The antibody Fv covers a mixed surface on the Mth938-like domain-containing protein from Hyphomicrobiales: the extended N-terminal segment, a hydrophobic patch between strands and a helix, and the loop beyond that helix. Every structure and outcome described here comes from computational prediction, and none is measured.

Target sequence: MSHRGSLLCLPDGIWAWEITAAGMIDSASLARVAAQADRIDTLIIGTGGDVWIAPPSLRAGLREQKIVLDTMQTGPAIRTYNVMLGEGRRVAAALIAVP

Starting Fv: VH: QVQLVQSGAEVKKPGSSVKVSCKASGGTFGVTAPGWVRQAPGQGLEWVGSVFPSLGILNYARKFQGRVTITADKSSNIAYMELTSLRFEDTAVYYCARQFGLFLIGGDFFIGLTPGVWGQGTTVTVSS VL: QSALTQPPSASGSPGQSVTISCTGTYNDIGDYNYVSWYQQHAGKVPKLMIFEDDVRRSGVPDRFSGSKSGNTASLTVSGLQAEDEADYYCSSSLEDHLYQVFGGGTKLTVL

Backbone model:
Amino acid sequence: MSHRGSLLCLPDGIWAWEITAAGMIDSASLARVAAQADRIDTLIIGTGGDVWIAPPSLRAGLREQKIVLDTMQTGPAIRTYNVMLGEGRRVAAALIAVP
Amino acid sequence: QVQLVQSGAEVKKPGSSVKVSCKASGGTFGVTAPGWVRQAPGQGLEWVGSVFPSLGILNYARKFQGRVTITADKSSNIAYMELTSLRFEDTAVYYCARQFGLFLIGGDFFIGLTPGVWGQGTTVTVSS
Amino acid sequence: QSALTQPPSASGSPGQSVTISCTGTYNDIGDYNYVSWYQQHAGKVPKLMIFEDDVRRSGVPDRFSGSKSGNTASLTVSGLQAEDEADYYCSSSLEDHLYQVFGGGTKLTVL
């Protein structure tokens, strides 16, 4: 199974994500993550090729739902996601596609 | 952490069927049903198959085509592997395993089938 | 049937290094296939040791390492210890990502 474009990897499945650049990331674009917060301990955001610092309000909102946010470029994000999945951890990912 | 607990041992006659269950706790199976792997006595690991239930995609090893059905119930977090027309050589321990892996190739994301967390195994003995 | 070839056995003395090979066709082991390694002690459930060719699972000693070159993946166990005596299996996702395949297994004996 394959998907072209940005991706949300959640406990209930894999979803297309409308975000194409890190600057577009906000609480609305992560609504599906928030809806499943009780099944997620860690959210990994893959920011594509860009350096991006999550707004403090976004990080705080996720922490209120007991979700630890970790951000990095998409390549490293994929590797971290796979490591945590392989350990059986409750991890979700929001990944901006890169060519 | 996700744990997988399988149904108990089965003794079956040739020509009959077996249905092994696998329940996830502490998490979900993820986007696929668990993969199924078997091991005959004194033999190696052999992949049986898996499915992507939401997409209707069935990934069965060729030697099991037509005899195996893998299903999952997301609401109960229970998956099943049914093997029909049992033969003596189907005697094995059957494992379920939570699959994982994500790859990015040429702008496309691909879902991997790497067995990660394994169930305890279910011994199926085919005997007359 | 296994599409991946492993030596049926390997051995080494305590403290030595041993390398177990896993060879496939280009479509079985190549640039777009990730190799994993499993350890299975007698009577036990297989345990994932290495995935994505060379990534060690948490809790696996660093004396276990993986590599891939061409159509061959390798598991190296350095500083052999008695508890490393087990069967070792490689696996790969086939290029279409629809199937998984295991090697035939290697029985590692610590002399």

Binder residues are marked HC (heavy chain) or LC (light chain), and unmarked residues belong to the target. Numbering runs sequentially along each chain and follows no antibody scheme. Each trial modifies the baseline, the best design up to that point.

The first trial is HC G26S/V117K. In CDR-H1, HC G26 only brushes target R90, while HC V117 in CDR-H3 grazes G86 and G88. The pair scores below the baseline. Neither new residue holds a contact, and the hydrogen bonds from HC V2 to target G88 and from HC R98 to target L85 disappear. The fit around the helix end may be disturbed, though either substitution could be responsible.

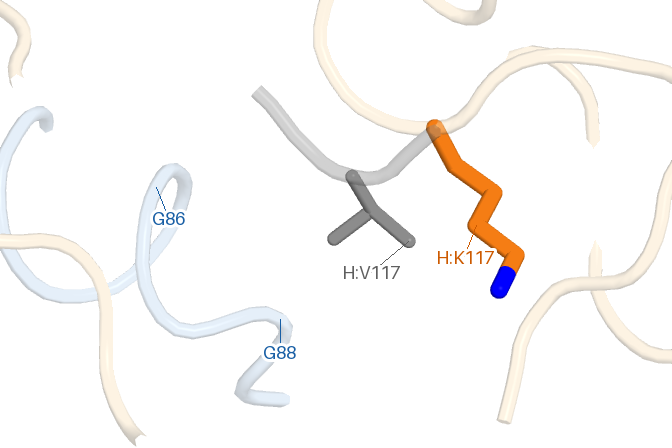
HC V117K is shown near target G86 and G88, with the old side chain gray, the new one orange and target residues blue. Dashes in these pictures mark polar contacts in a single prediction; some don't hold up in repeat predictions, and the text doesn't count them.

LC L98K changes a CDR-L3 leucine that has no lasting contact with the target. The result is level with the baseline, which is retained. The lysine also stays clear of the target, which probably explains the indifference.

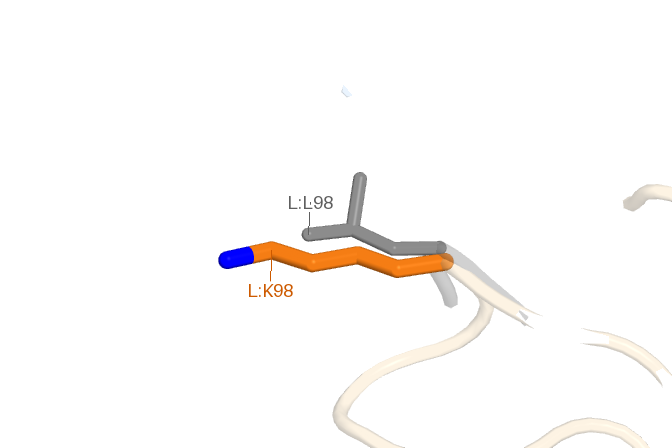
LC L98K is shown with no target residue near enough to draw.

HC D108F replaces a CDR-H3 aspartate that lies against target R4 and forms a salt bridge with it. This variant scores about the same as the baseline and is not kept. The phenylalanine still rests on R4, so either the salt bridge adds little or the ring's packing makes up for it.

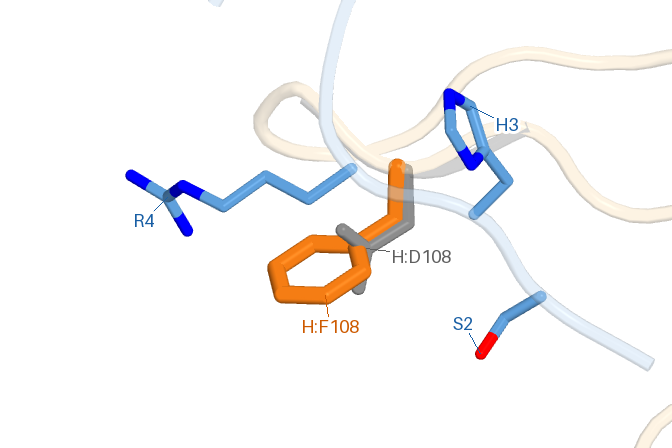
HC D108F is shown beside target S2, H3 and R4.

HC L102A shortens a CDR-H3 leucine that sits on target I78 and Y81 while its backbone hydrogen-bonds to N82. It scores far below the baseline. The complex can no longer be modelled with confidence, which suggests that the leucine anchors the loop on the helix and that a methyl group is too small for the job.

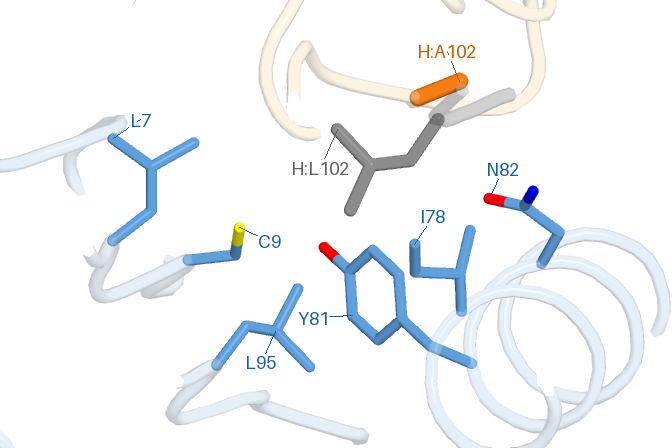
HC L102A is shown among target L7, I78, Y81 and N82.

At the base of CDR-H3, HC R98S removes an arginine that hydrogen-bonds to the backbone of target L85. The design scores above the baseline and takes its place. Serine makes no stable target contact, but HC V31 now reaches target C9 and HC F109 reaches G5. Losing a bulky, charged side chain may let the neighbouring loops settle closer.

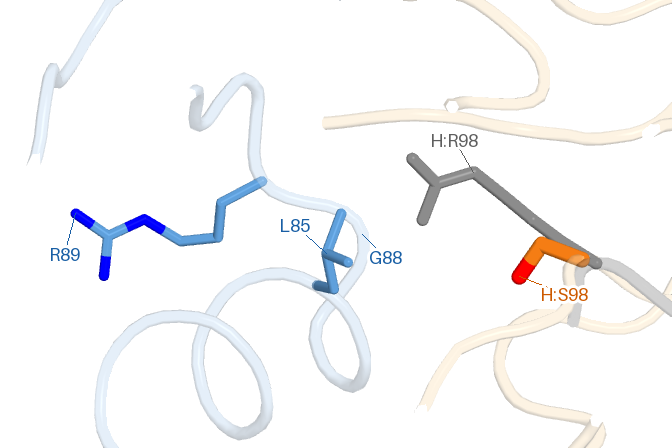
HC R98S is shown near target L85, G88 and R89.

Next comes HC F109Y/LC R57N. The CDR-H3 phenylalanine touches target G5, L7, I78, L95 and A97 and pairs its backbone with that of H3, while the CDR-L2 arginine hydrogen-bonds to the G86 backbone. Together the substitutions score far below the baseline, and no reliable binding arrangement emerges. Burying a tyrosine hydroxyl in such a nonpolar site is a plausible cause, but the lost arginine may contribute too.

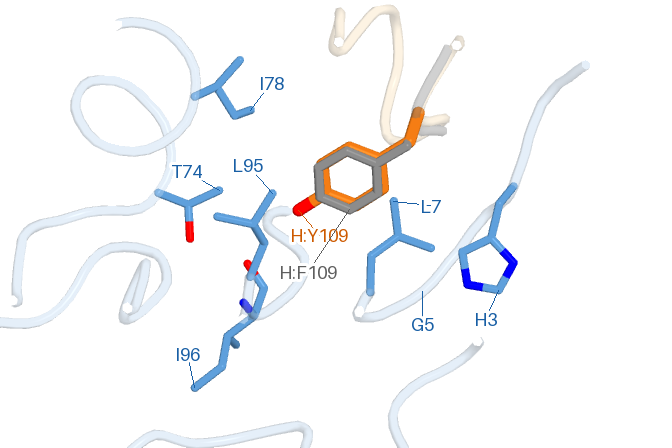
HC F109Y is shown among target H3, G5, L7, I78 and L95.

HC I57T/I111F alters two isoleucines. The first, in CDR-H2, has no consistent partner, and the second, in CDR-H3, contacts target M1 and I14 and makes a backbone hydrogen bond with M1. This trial scores far above the baseline, and both substitutions carry forward. HC F111 keeps the backbone bond and spreads across target S2, H3, L7 and I14, HC T57 grazes M1, and HC G107 gains a backbone bond with G5. The larger ring probably fills the hydrophobic patch better, although neither substitution is tested alone.

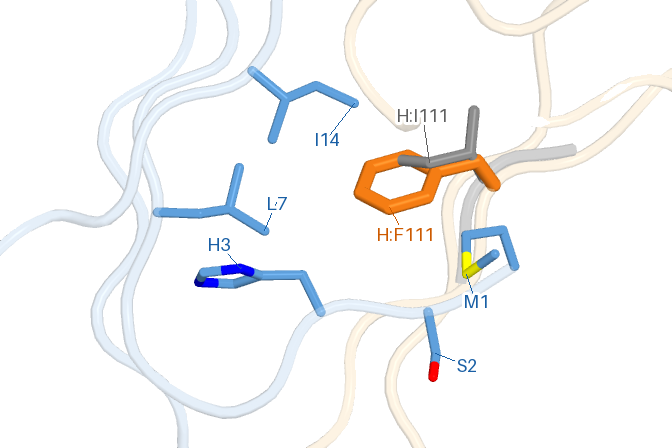
HC I111F is shown against target M1, S2, H3, L7 and I14.

In HC G107H/LC F51R, the CDR-H3 glycine being replaced makes backbone hydrogen bonds with target G5 and V98, and the framework phenylalanine leans on V83. The variant scores far below the baseline. Histidine contacts R4 and P99 and bonds to the V98 and P99 backbone, but the G5 bond is gone, while the arginine still touches V83. The loop may need glycine's flexibility, or a charge may suit V83 poorly, and the trial cannot separate the two.

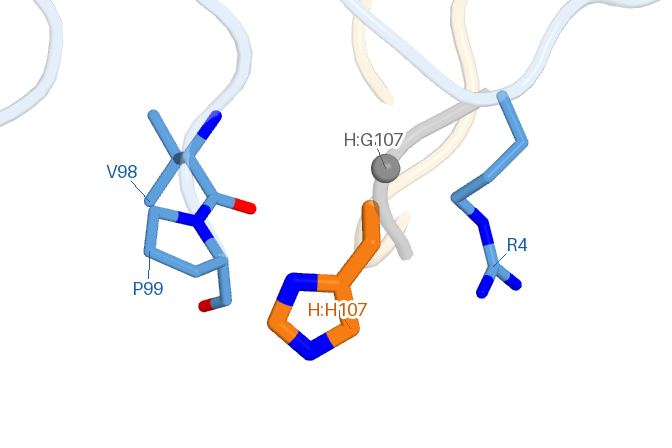
HC G107H is shown near target R4, V98 and P99.

HC V31N/LC L98K exchanges a CDR-H1 valine that touches target C9, G13 and I14, along with the CDR-L3 leucine, now in glancing contact with M1. Scoring above the baseline, the pair is adopted. The asparagine lies against C9 and L10 and hydrogen-bonds to Y81 and the V91 backbone. These polar contacts likely explain the gain, since the lysine has no regular target partner and made no difference alone on the starting design.

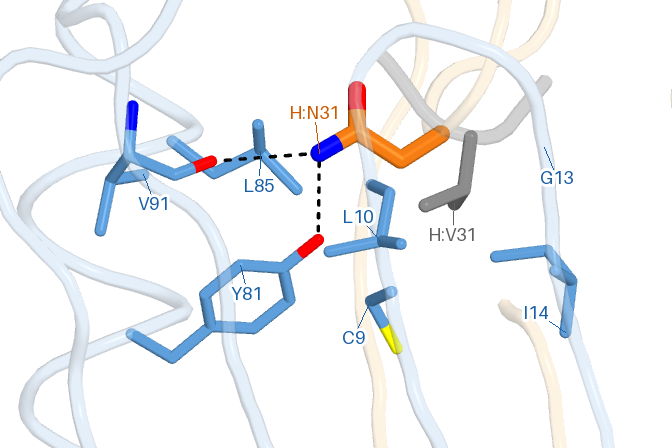
HC V31N is shown among target C9, L10, Y81 and V91.

HC G116S/LC R57S acts at the helix end, where the CDR-H3 glycine skims target G86 and the arginine bonds to the G86 backbone and rests on E87. It scores below the baseline. HC S116 sits more firmly on G86, but LC S57 loses hold of the target, and the backbone bond from LC S58 to E87 goes too. The added packing seems not to repay the lost hydrogen bonds.

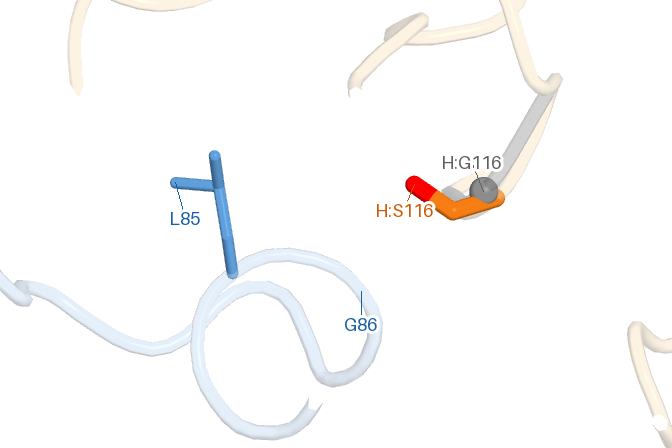
HC G116S is shown beside target L85 and G86.

HC L55F/L104E replaces a CDR-H2 leucine on target M1 and I14 and a CDR-H3 leucine on I78 and V98. The outcome is on a par with the baseline, so neither is kept. Phenylalanine retains the same partners, while glutamate leaves I78, lies along A97 and V98 and bonds to the V98 backbone. Gains and losses may be cancelling out.

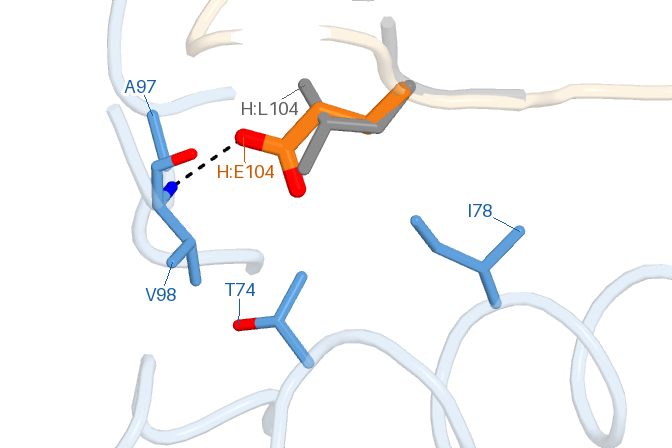
HC L104E is shown near target T74, I78, A97 and V98.

HC F52L/L55F swaps two CDR-H2 side chains, both of which touch target I14, with HC L55 also reaching M1. The swap scores below the baseline. HC F55 keeps both partners, but HC L52 loses I14 and only brushes M1. A ring at HC 55 apparently cannot stand in for the one at HC 52.

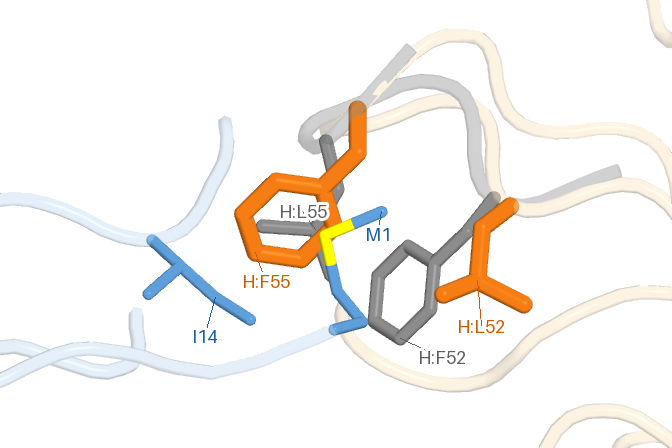
HC L55F and HC F52L are shown with target M1 and I14.

HC L55M/L102I changes the leucine on target M1 and I14 together with the one now touching L7, I78 and Y81. This design scores below the baseline. Methionine preserves its contacts, whereas isoleucine keeps Y81 and the backbone bond to N82 but trades L7 and I78 for C9. Taken with the alanine result, this suggests that HC 102 needs leucine's shape as well as its bulk, although the methionine could share the blame.

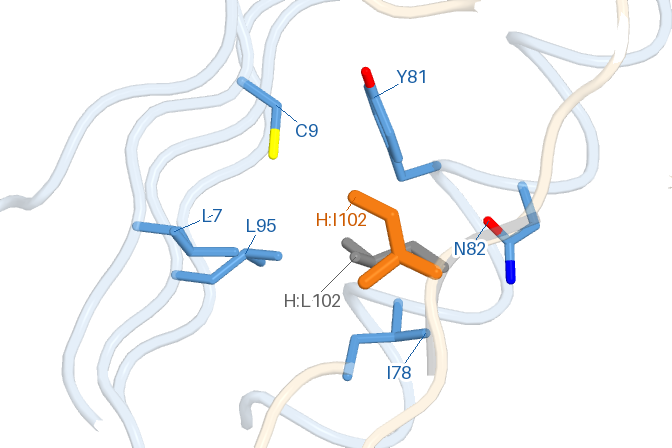
HC L102I is shown among target L7, C9, I78 and Y81.

HC G30N/L55F involves a CDR-H1 glycine whose backbone bonds to that of target P11, plus the leucine on M1 and I14. It scores roughly even with the baseline, which stays. Asparagine loses the bond and only skims P11 and G13, and phenylalanine keeps the leucine's partners. New hydrogen bonds elsewhere, to target M1, R4 and I14, may offset the loss.

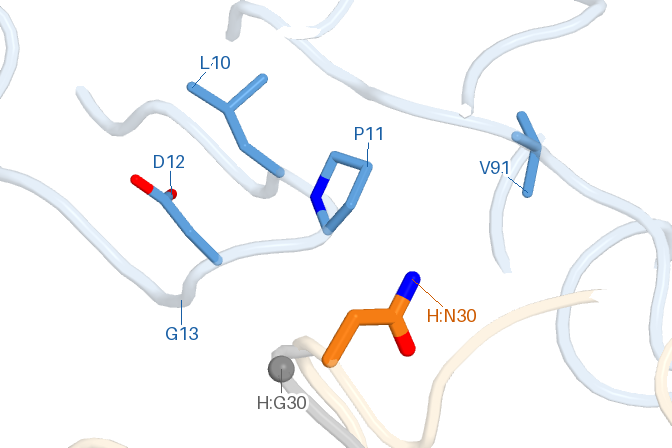
HC G30N is shown near target P11, D12 and G13.

HC L104E is then tried alone, replacing the leucine that touches target I78 and V98. By itself it scores below the baseline. Glutamate again contacts A97 and V98 and bonds to the V98 backbone at the expense of I78, so a charged group appears a poor trade for nonpolar packing here. The level result in the earlier pairing hints that HC L55F compensated there.

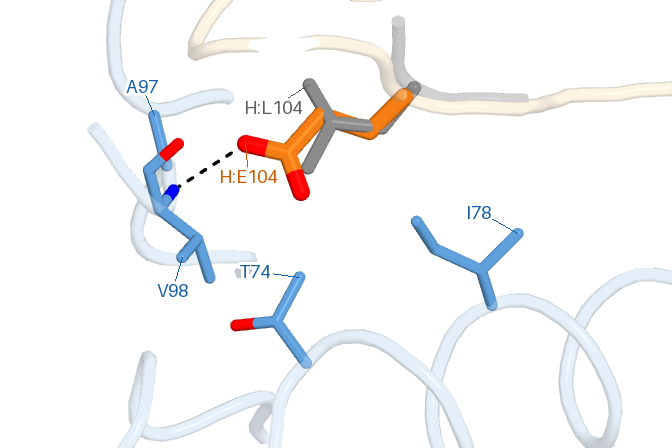
HC L104E is shown with target T74, I78, A97 and V98 around it.

HC G30R/LC R57N replaces the glycine bonded to target P11 and the arginine that engages G86 and E87. The combination scores below the baseline. HC R30 lies against D12 without the P11 bond, HC N31 loses its hold on C9 and V91, and LC N57 makes only faint contact with V83, G86 and E87. Lost hydrogen bonds at either site could account for the drop.

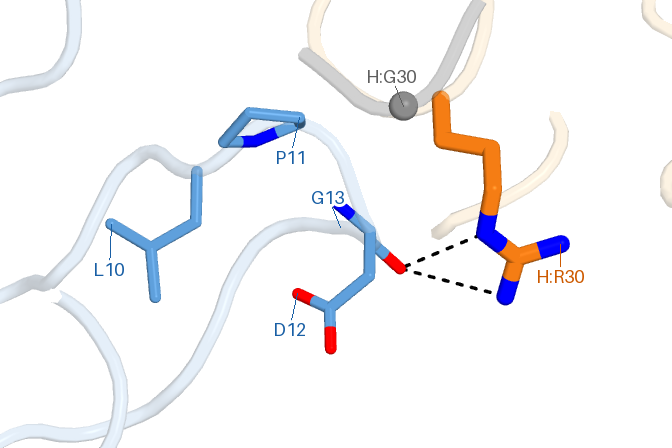
HC G30R is shown beside target L10, P11, D12 and G13.

The best design overall carries HC V31N/I57T/R98S/I111F and LC L98K. It scores far above the starting Fv, and its interface is predicted with confidence.

Final Fv: VH: QVQLVQSGAEVKKPGSSVKVSCKASGGTFGNTAPGWVRQAPGQGLEWVGSVFPSLGTLNYARKFQGRVTITADKSSNIAYMELTSLRFEDTAVYYCASQFGLFLIGGDFFFGLTPGVWGQGTTVTVSS VL: QSALTQPPSASGSPGQSVTISCTGTYNDIGDYNYVSWYQQHAGKVPKLMIFEDDVRRSGVPDRFSGSKSGNTASLTVSGLQAEDEADYYCSSSLEDHKYQVFGGGTKLTVL

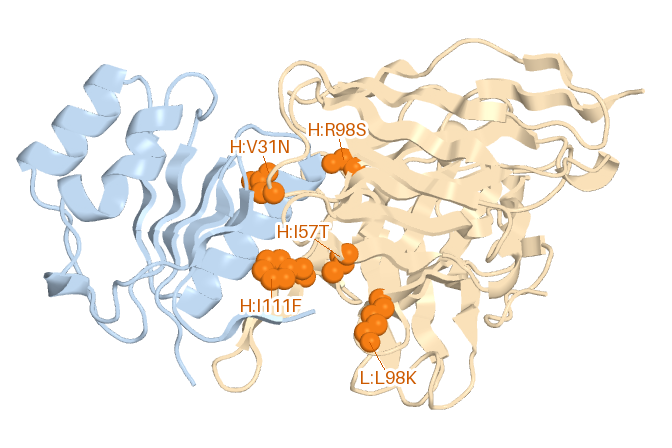
The whole final complex is shown with the target pale blue, the binder pale orange and the side chains that differ from the start as orange spheres.

The predictions favor a binder whose CDR-H3 pairs its backbone with the target's N-terminal segment and covers L7, I14, I78, Y81 and L95 with well-fitted nonpolar side chains. That means leucine at HC 102 and HC 104 and phenylalanine at HC 109 and HC 111, the last introduced together with threonine at HC 57. Around this core they favor a small residue such as serine at HC 98, an asparagine at HC 31 to hydrogen-bond with target Y81 and V91, and probably an aromatic ring at HC 52 against I14. Glycine at HC 107, phenylalanine at LC 51 and arginine at LC 57 also look worth keeping, though that evidence comes only from paired substitutions. HC 108 and LC 98 tolerate the changes tried, and HC 55 appears to accept phenylalanine. The predictions argue against shrinking HC 102 or placing an acidic side chain at HC 104, and, less certainly, against a beta-branched residue at HC 102, a hydroxyl on the HC 109 ring, or giving up the CDR-L2 hydrogen bonds to target G86 and E87.